The binder covers a patch of a Bacillales phage protein built from β-strands, their adjoining loops and one side of a helix. Acidic side chains lie here among aliphatic and aromatic ones. The binder is a 125-residue nanobody whose recognition loops are CDR1, CDR2 and CDR3. All structures and binding effects described here are inferred by computation rather than observed.

Target sequence: MLEEIDGAKVIKYTETDEFGFIEYEDGEKKDILTLAICNYDNKEEYYLFACDKQFNVLGDTLHGSVEEAMDFAKRYYEKEMIDWK

Starting nanobody: DVQLVESGGGLVNPGGSLRLSCAASGRSVSDFATGWFRQAPGKEREFVVAISPNGRTKDAVSLEGRFTISRDNAKNTVYLQINSLRPEDTAVYYCASGGPFFSGRRISPDQFRYWGQGTLVTVSS

Structure prediction before any mutation:
Amino acid sequence: MLEEIDGAKVIKYTETDEFGFIEYEDGEKKDILTLAICNYDNKEEYYLFACDKQFNVLGDTLHGSVEEAMDFAKRYYEKEMIDWK
Amino acid sequence: DVQLVESGGGLVNPGGSLRLSCAASGRSVSDFATGWFRQAPGKEREFVVAISPNGRTKDAVSLEGRFTISRDNAKNTVYLQINSLRPEDTAVYYCASGGPFFSGRRISPDQFRYWGQGTLVTVSS
């Protein structure tokens, strides 16, 4: 069971899916294969992490609620539906 | 809606230092990746430095660490410290926010939704 990412408690996450990729200046690409919504305790602060298949963090944004983070993910990653676990 | 207002630009001598400010309103500066871009005359807007919501930073490698970003959440303000100023640093400096942060990728203007009006930094030759 996935419990923490980057020291933050996992609230929601996805299974492996196609969310896009990051292309580096040397031409290397890393796929965004999972997403997670996490909280660092004691705050109404919810991080949306863009991750690889092993949930290594590739990027983040901060949101005021889990619902906000989920809505942002649909818009930003251009998904009609995201299966949050 | 996020509004960003830059300040602190001006005329400086080569080798000097300058601190720019970006005051935000509407949302917290920690809600999104926030950073600095610059545009010299006749050139495209280029990435300088950014800070992620959780405090990670990335700077443009070509700037050799002379540019440092910091954030003061209590004042809802992001700062750019520019050291060892050179004439080629002359540009309009823009604050930008509303973006995701991808630490291993080139950060581009298209990733940011909110922009300030810019502040001019001139380094005498």
């Amino acid at each position: 069971m996935l419990e923490e990412i980057d020291g933050a408690k996992v609230i929601k996450y996805t299974e492996t899916d196609e969310f896009g990729f990051i292309e580096y200046e040397d031409g290397e690409k890393k796929d965004i294969l999972t997403l997670a919504i996490c909280n660092y305790d004691n705050k109404e602060e919810y991080y949306l992490f863009a991750c690889d298949k092993q949930f290594n963090v590739l990027g983040d944004t901060l949101h005021g609620s889990v619902e906000e983070a989920m809505d942002f993910a649909k818009r930003y990653y251009e998904k009609e539906m995201i299966d949050w676990k | 809606d996020v509004q960003l207002v830059e300040s602190g630009g001006g005329l400086v001598n080569p080798g000097g230092s300058l601190r720019l400010s970006c005051a935000a309103s509407g949302r917290s500066v920690s809600d999104f990746a926030t950073g600095w871009f610059r545009q010299a005359p006749g050139k495209e807007r280029e990435f300088v430095v950014a800070i992620s919501p959780n405090g990670r930073t990335k700077d443009a490698v070509s700037l050799e660490g002379r540019f440092t970003i910091s954030r003061d959440n209590a004042k809802n303000t992001v700062y750019l410290q520019i050291n060892s100023l050179r004439p080629e640093d002359t540009a309009v400096y823009y604050c930008a926010s509303g973006g995701p942060f991808f630490s291993g990728r080139r950060i581009s203007p298209d990733q940011f939704r909110y922009w300030g009006q810019g502040t001019l930094v001139t380094v005498s030759s």

Numbering runs sequentially along each chain, without an antibody scheme. Every change is in the nanobody, and each variant is compared with the template, the best design so far.

The first variant, p.Phe102Thr + p.Gly104Leu + p.Arg105Gln, alters CDR3 of the starting nanobody, which has no reliable pose and hence no assignable contacts. It is dropped, being predicted to bind the target worse. Its own placement is also uncertain, so contacts cannot explain the loss.

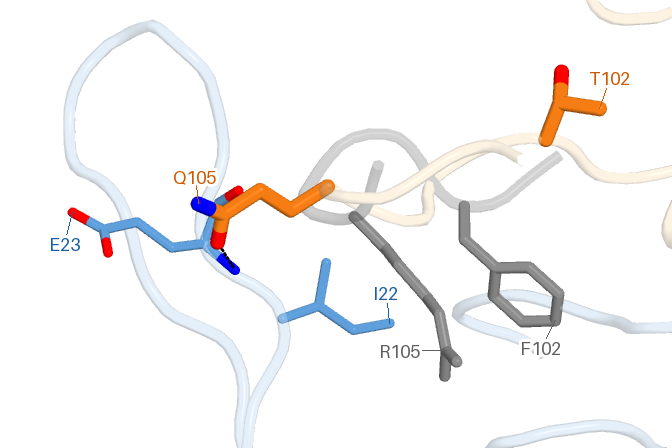
Changes p.Phe102Thr + p.Arg105Gln (old side chains gray, new orange) near target Ile22 and Glu23 (blue), with the old binder laid onto the new pose. Here and below, any dashes link polar atoms that lie close in one sampled model; the text goes by what most predictions agree on, which may be fewer bonds.

In p.Ser52Arg + p.Gly104Met, long side chains replace small CDR2 and CDR3 residues with no known partners. The predicted binding call is a loss. No dependable pose emerges to suggest a cause.

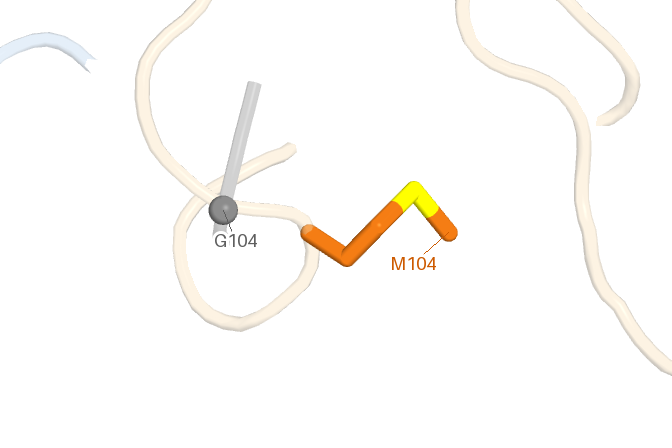
Change p.Gly104Met, with the old binder laid onto the new pose and no target residue close enough to draw.

The changes p.Ser52Ile + p.Asn54Gly + p.Phe101Leu affect the same two loops of the unplaced template. Calculations indicate that they disfavor complex formation. The binding geometry remains unresolved, as does each change's contribution.

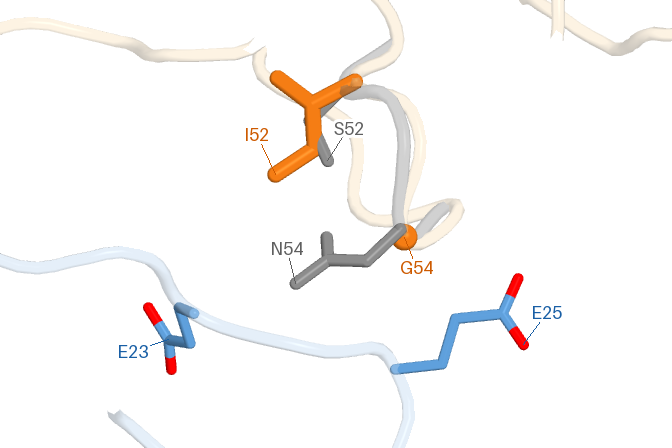
Changes p.Ser52Ile + p.Asn54Gly near target Glu23 and Glu25, with the old binder laid onto the new pose.

With p.Pro53Ile, a CDR2 proline of unknown contacts gives way to a branched hydrophobic residue. This variant is discarded, as it is expected to bind worse. Proline may help shape the loop, but there is no trustworthy pose to support that idea.

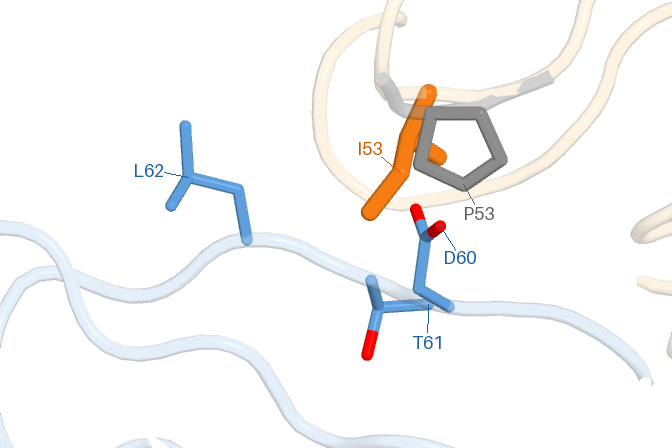
Change p.Pro53Ile near target Asp60, Thr61 and Leu62, with the old binder laid onto the new pose.

The variant p.Asp31Tyr + p.Ser52Gly + p.Asn54Arg replaces one residue in CDR1 and two in CDR2, none with established partners. The computed call is a large gain, and this becomes the template.

The nanobody now has a defined pose. Its Tyr31 rests against target Leu62 and His63 and shares a backbone hydrogen bond with Leu62. Its Arg54 forms salt bridges with target Asp6 and Asp60, hydrogen-bonds to Tyr40, and lies against Tyr47 and Phe49. Arginine plausibly suits this site because its flat, positive tip complements both carboxylates and aromatic rings. Nanobody Gly52 makes no lasting contact but may give the loop room. The credit belongs to the three changes jointly.

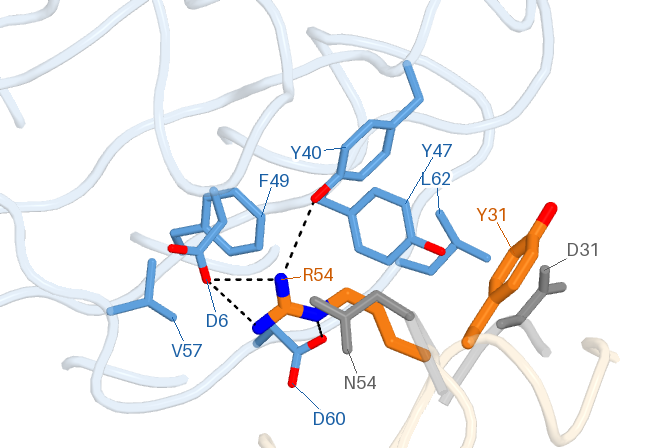
Changes p.Asp31Tyr + p.Asn54Arg with target Asp6, Tyr40, Tyr47, Phe49, Asp60 and Leu62.

The change p.Pro100Thr replaces a CDR3 proline nestled against target Thr61, Phe72 and Tyr76. By calculation, it disfavors the complex. Threonine touches target Gly59, Asp60, Thr61 and Tyr76 and makes a backbone hydrogen bond with Tyr76, but it misses Phe72. The salt bridge from nanobody Arg106 to target Glu23 also disappears. Proline's rigid, nonpolar ring probably fits the aromatic surface better while steadying the loop.

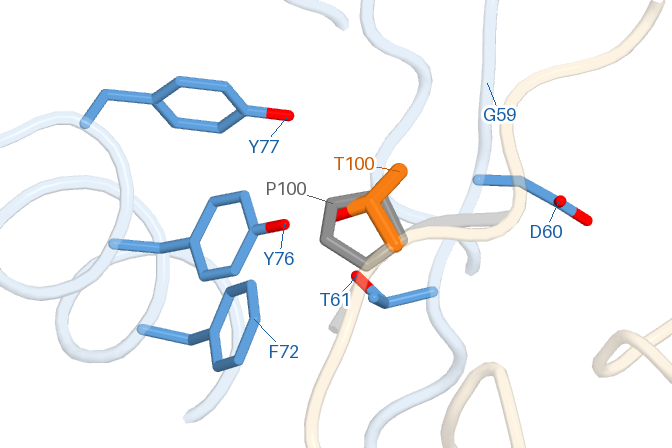
Change p.Pro100Thr with target Gly59, Asp60, Thr61, Phe72 and Tyr76.

In p.Arg27His + p.Arg105His, histidines replace a CDR1 arginine near the like-charged target Arg75 and a CDR3 arginine leaning on target Glu25. The variant brings neither gain nor loss in predicted binding, and the template stands. His27 has no persistent partner, His105 meets target Ile22 and Glu23, and nanobody Tyr31 gains packing and a hydrogen bond with target Glu45. Easing the repulsion may matter little, or the effects may cancel.

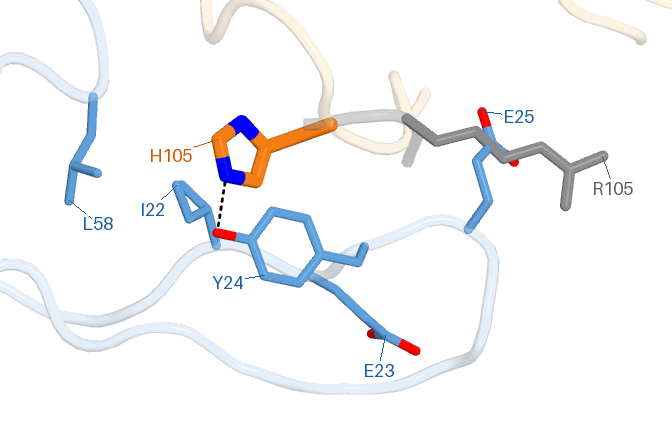
Change p.Arg105His with target Ile22, Glu23, Tyr24 and Glu25.

The set p.Tyr31Arg + p.Phe101His + p.Gly104Ile replaces the tyrosine on target Leu62 and His63, a phenylalanine whose backbone pairs with target Asp60, and a glycine grazing target Ile22, Glu23 and Tyr24. The modelled call is a large loss. The nanobody can no longer be placed reliably. Disturbed backbone pairing or crowding at position 104 could be responsible, but the causes cannot be separated.

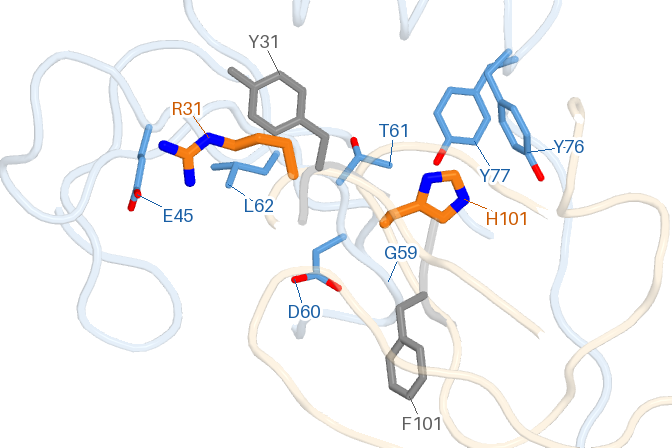
Changes p.Tyr31Arg + p.Phe101His laid onto the template's pose, near target Glu45, Asp60, Leu62 and Tyr76.

In p.Tyr31Asp + p.Arg54Asn + p.Phe101Gly, the residues facing target Leu62 and the Asp6 and Asp60 pair revert to their starting identities, while position 101 loses its side chain. Calculations indicate that this strongly disfavors complex formation. No defined pose survives. Removing a cation and adding an anion likely suits the acidic surface poorly, and glycine may slacken CDR3.

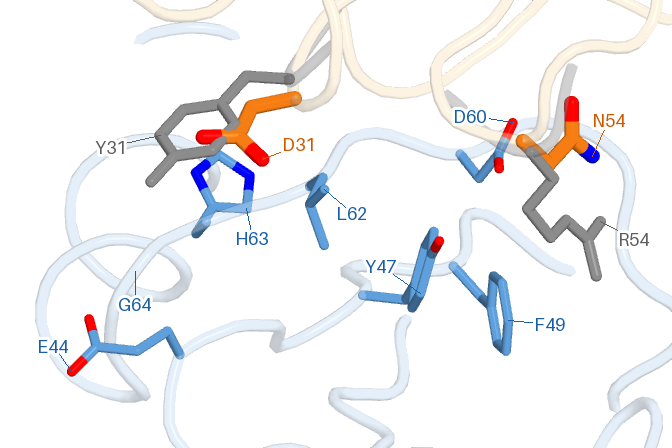
Changes p.Tyr31Asp + p.Arg54Asn laid onto the template's pose, near target Tyr47, Phe49, Asp60, Leu62 and His63.

The pair p.Ser28Ala + p.Phe32Ala trims two CDR1 residues, a serine with no stable contact and a phenylalanine touching target Phe72. The variant is predicted to bind better and is kept as the template. Ala28 remains unengaged and Ala32 only brushes target Thr61, but nanobody Phe102 gains contact with target Ala50 and Leu58. Removing the bulky ring may let CDR3 settle more closely, although neither change is tested alone.

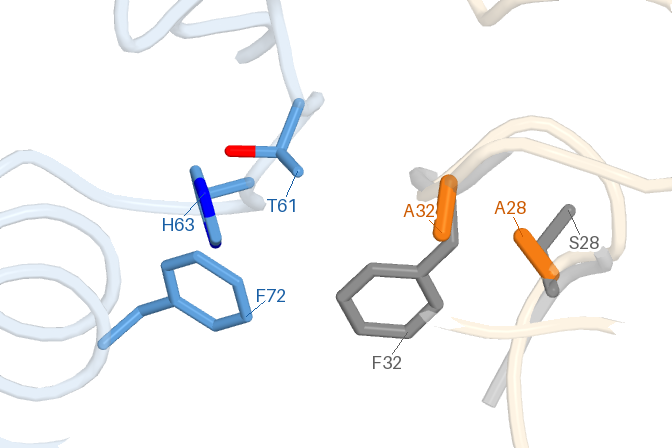
Changes p.Ser28Ala + p.Phe32Ala with target Thr61, His63 and Phe72.

With p.Pro100Tyr, an aromatic residue replaces the proline that still sits against target Thr61, Phe72 and Tyr76. The predicted call is a large loss. The pose becomes uncertain, leaving no contacts to inspect. Together with the threonine result, this suggests a need for proline's compact shape or backbone constraint.

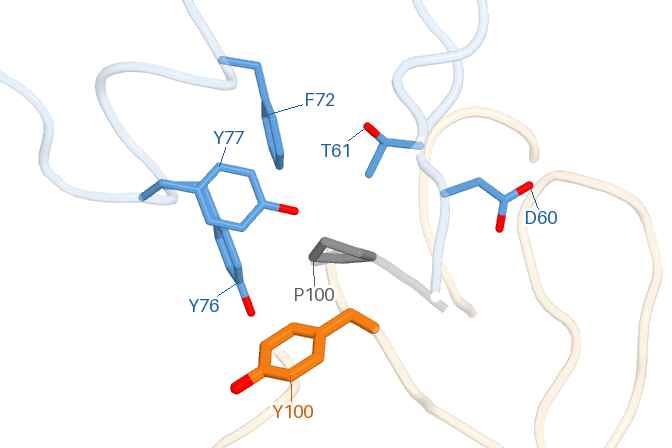
Change p.Pro100Tyr laid onto the template's pose, near target Thr61, Phe72 and Tyr76.

The combination p.Tyr31Asp + p.Arg54Asn + p.Gly104Phe replaces the tyrosine backbone-bonded to target Leu62, the arginine bridging target Asp6 and Asp60, and a glycine skimming target Tyr24 and Glu25. In the calculations, complex formation is strongly disfavored. No reliable placement is found. Both variants carrying these two reversions fare similarly, which points to a role for Tyr31, Arg54 or both, though each includes a third change.

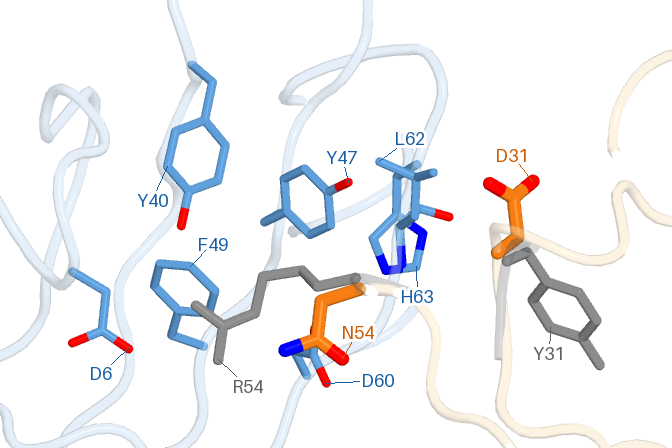
Changes p.Tyr31Asp + p.Arg54Asn laid onto the template's pose, near target Asp6, Tyr40, Asp60 and Leu62.

The change p.Phe102Leu shrinks a CDR3 side chain lodged among target Ile22, Ile32, Ala50, Leu58 and Gly59. The variant is dropped, with far weaker binding predicted. Leucine retains only Ile22. Elsewhere, nanobody Pro100 leaves target Phe72, nanobody Arg106 gains packing with target Glu23, and nanobody Arg113 approaches the like-charged target Arg75. Hydrophobicity alone appears insufficient, and the patch probably needs the ring's breadth and reach.

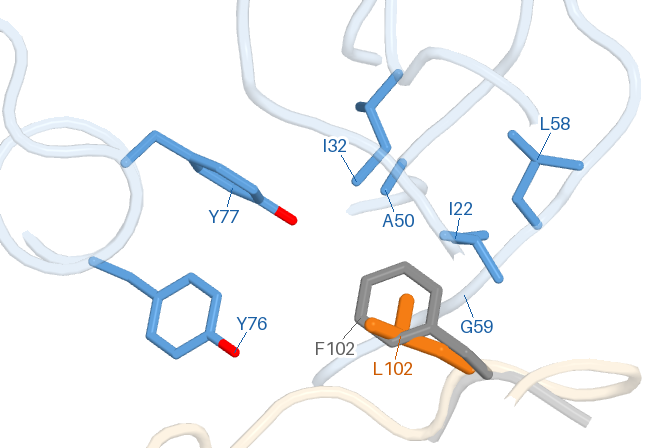
Change p.Phe102Leu with target Ile22, Ile32, Ala50, Leu58 and Gly59.

In p.Phe101Met, a flexible side chain is placed on a residue whose only steady contact is a backbone hydrogen bond with target Asp60. The computed call is a large loss. That bond persists, and nanobody Ser103 gains one with target Tyr24. However, nanobody Lys58 loses its salt bridge to target Glu25, and nanobody Pro100 and Phe102 part from target Phe72 and Ala50, respectively. Nanobody Arg113 again nears target Arg75. Such scattered effects suggest that the Phe101 ring braces the binding loops.

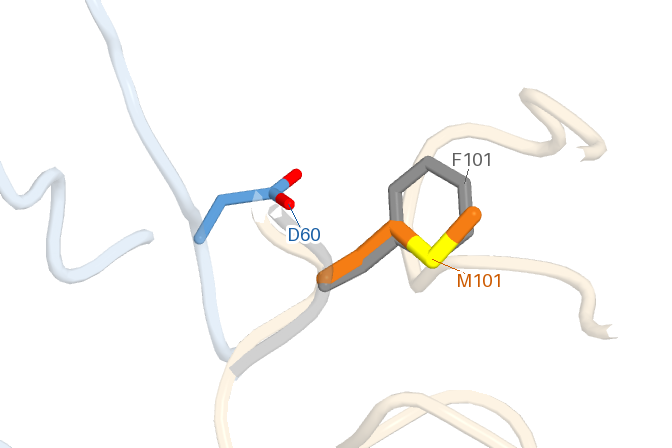
Change p.Phe101Met beside target Asp60.

The pair p.Ala32Pro + p.Phe101Gly alters the alanine lightly touching target Thr61 and the phenylalanine paired with target Asp60. Calculations indicate that it strongly disfavors the complex. The pose is no longer well defined. Loss of the proposed brace would fit, although proline may also distort CDR1.

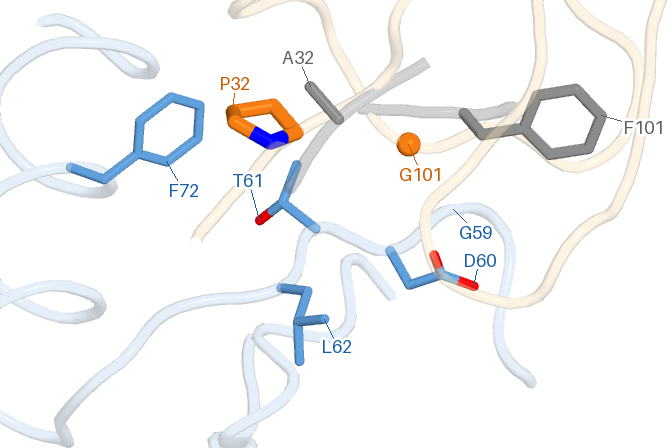
Changes p.Ala32Pro + p.Phe101Gly laid onto the template's pose, near target Asp60, Thr61, Leu62 and Phe72.

The change p.Arg113Asp reverses the charge of a CDR3 residue with no lasting target contact. The variant is expected to bind better and becomes the template. Asp113 has no steady partner either, so direct contacts do not explain the gain. Longer-range electrostatics may contribute, since Arg113 approaches target Arg75 in two earlier variants.

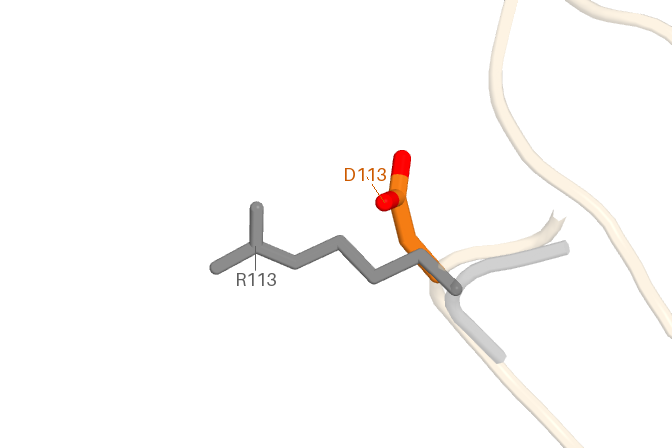
Change p.Arg113Asp, with no target residue close enough to draw.

The best design overall carries p.Ser28Ala + p.Asp31Tyr + p.Phe32Ala + p.Ser52Gly + p.Asn54Arg + p.Arg113Asp. Its interface is modelled with confidence, and it is predicted to bind far better than the starting nanobody.

Final nanobody: DVQLVESGGGLVNPGGSLRLSCAASGRAVSYAATGWFRQAPGKEREFVVAIGPRGRTKDAVSLEGRFTISRDNAKNTVYLQINSLRPEDTAVYYCASGGPFFSGRRISPDQFDYWGQGTLVTVSS

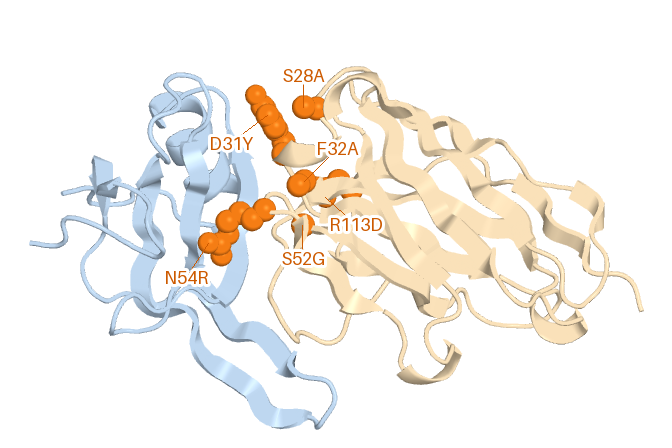
The whole final complex, with the target pale blue, the nanobody pale orange and side chains that differ from the start as orange spheres.

The predictions favor a binder that pairs its backbone with the target's strands: nanobody Tyr31, Phe101, Ser103 and Arg106 bond in this way to target Leu62, Asp60, Leu58 and Glu23, respectively. They also favor positive side chains facing the acids, with nanobody Arg54 at target Asp6 and Asp60, Lys58 at target Glu25, and Arg106 at target Glu23. Rings supply much of the packing. Nanobody Tyr31 covers target Leu62 and His63, Pro53 meets target Asp60 and Thr61, Pro100 lies against the helix aromatics, and Phe102 fills the aliphatic patch.

Around these anchors, the preferred nanobody has phenylalanine at 101, aspartate rather than arginine at 113, and small residues at 28, 32 and 52, though these three are supported only in combinations. The predictions argue against replacing Pro100, giving up the phenyl ring at 101 or 102, or reverting positions 31 and 54 together. Bulk at 104 also warrants caution, since it appears only in variants predicted to bind worse, although always alongside other changes.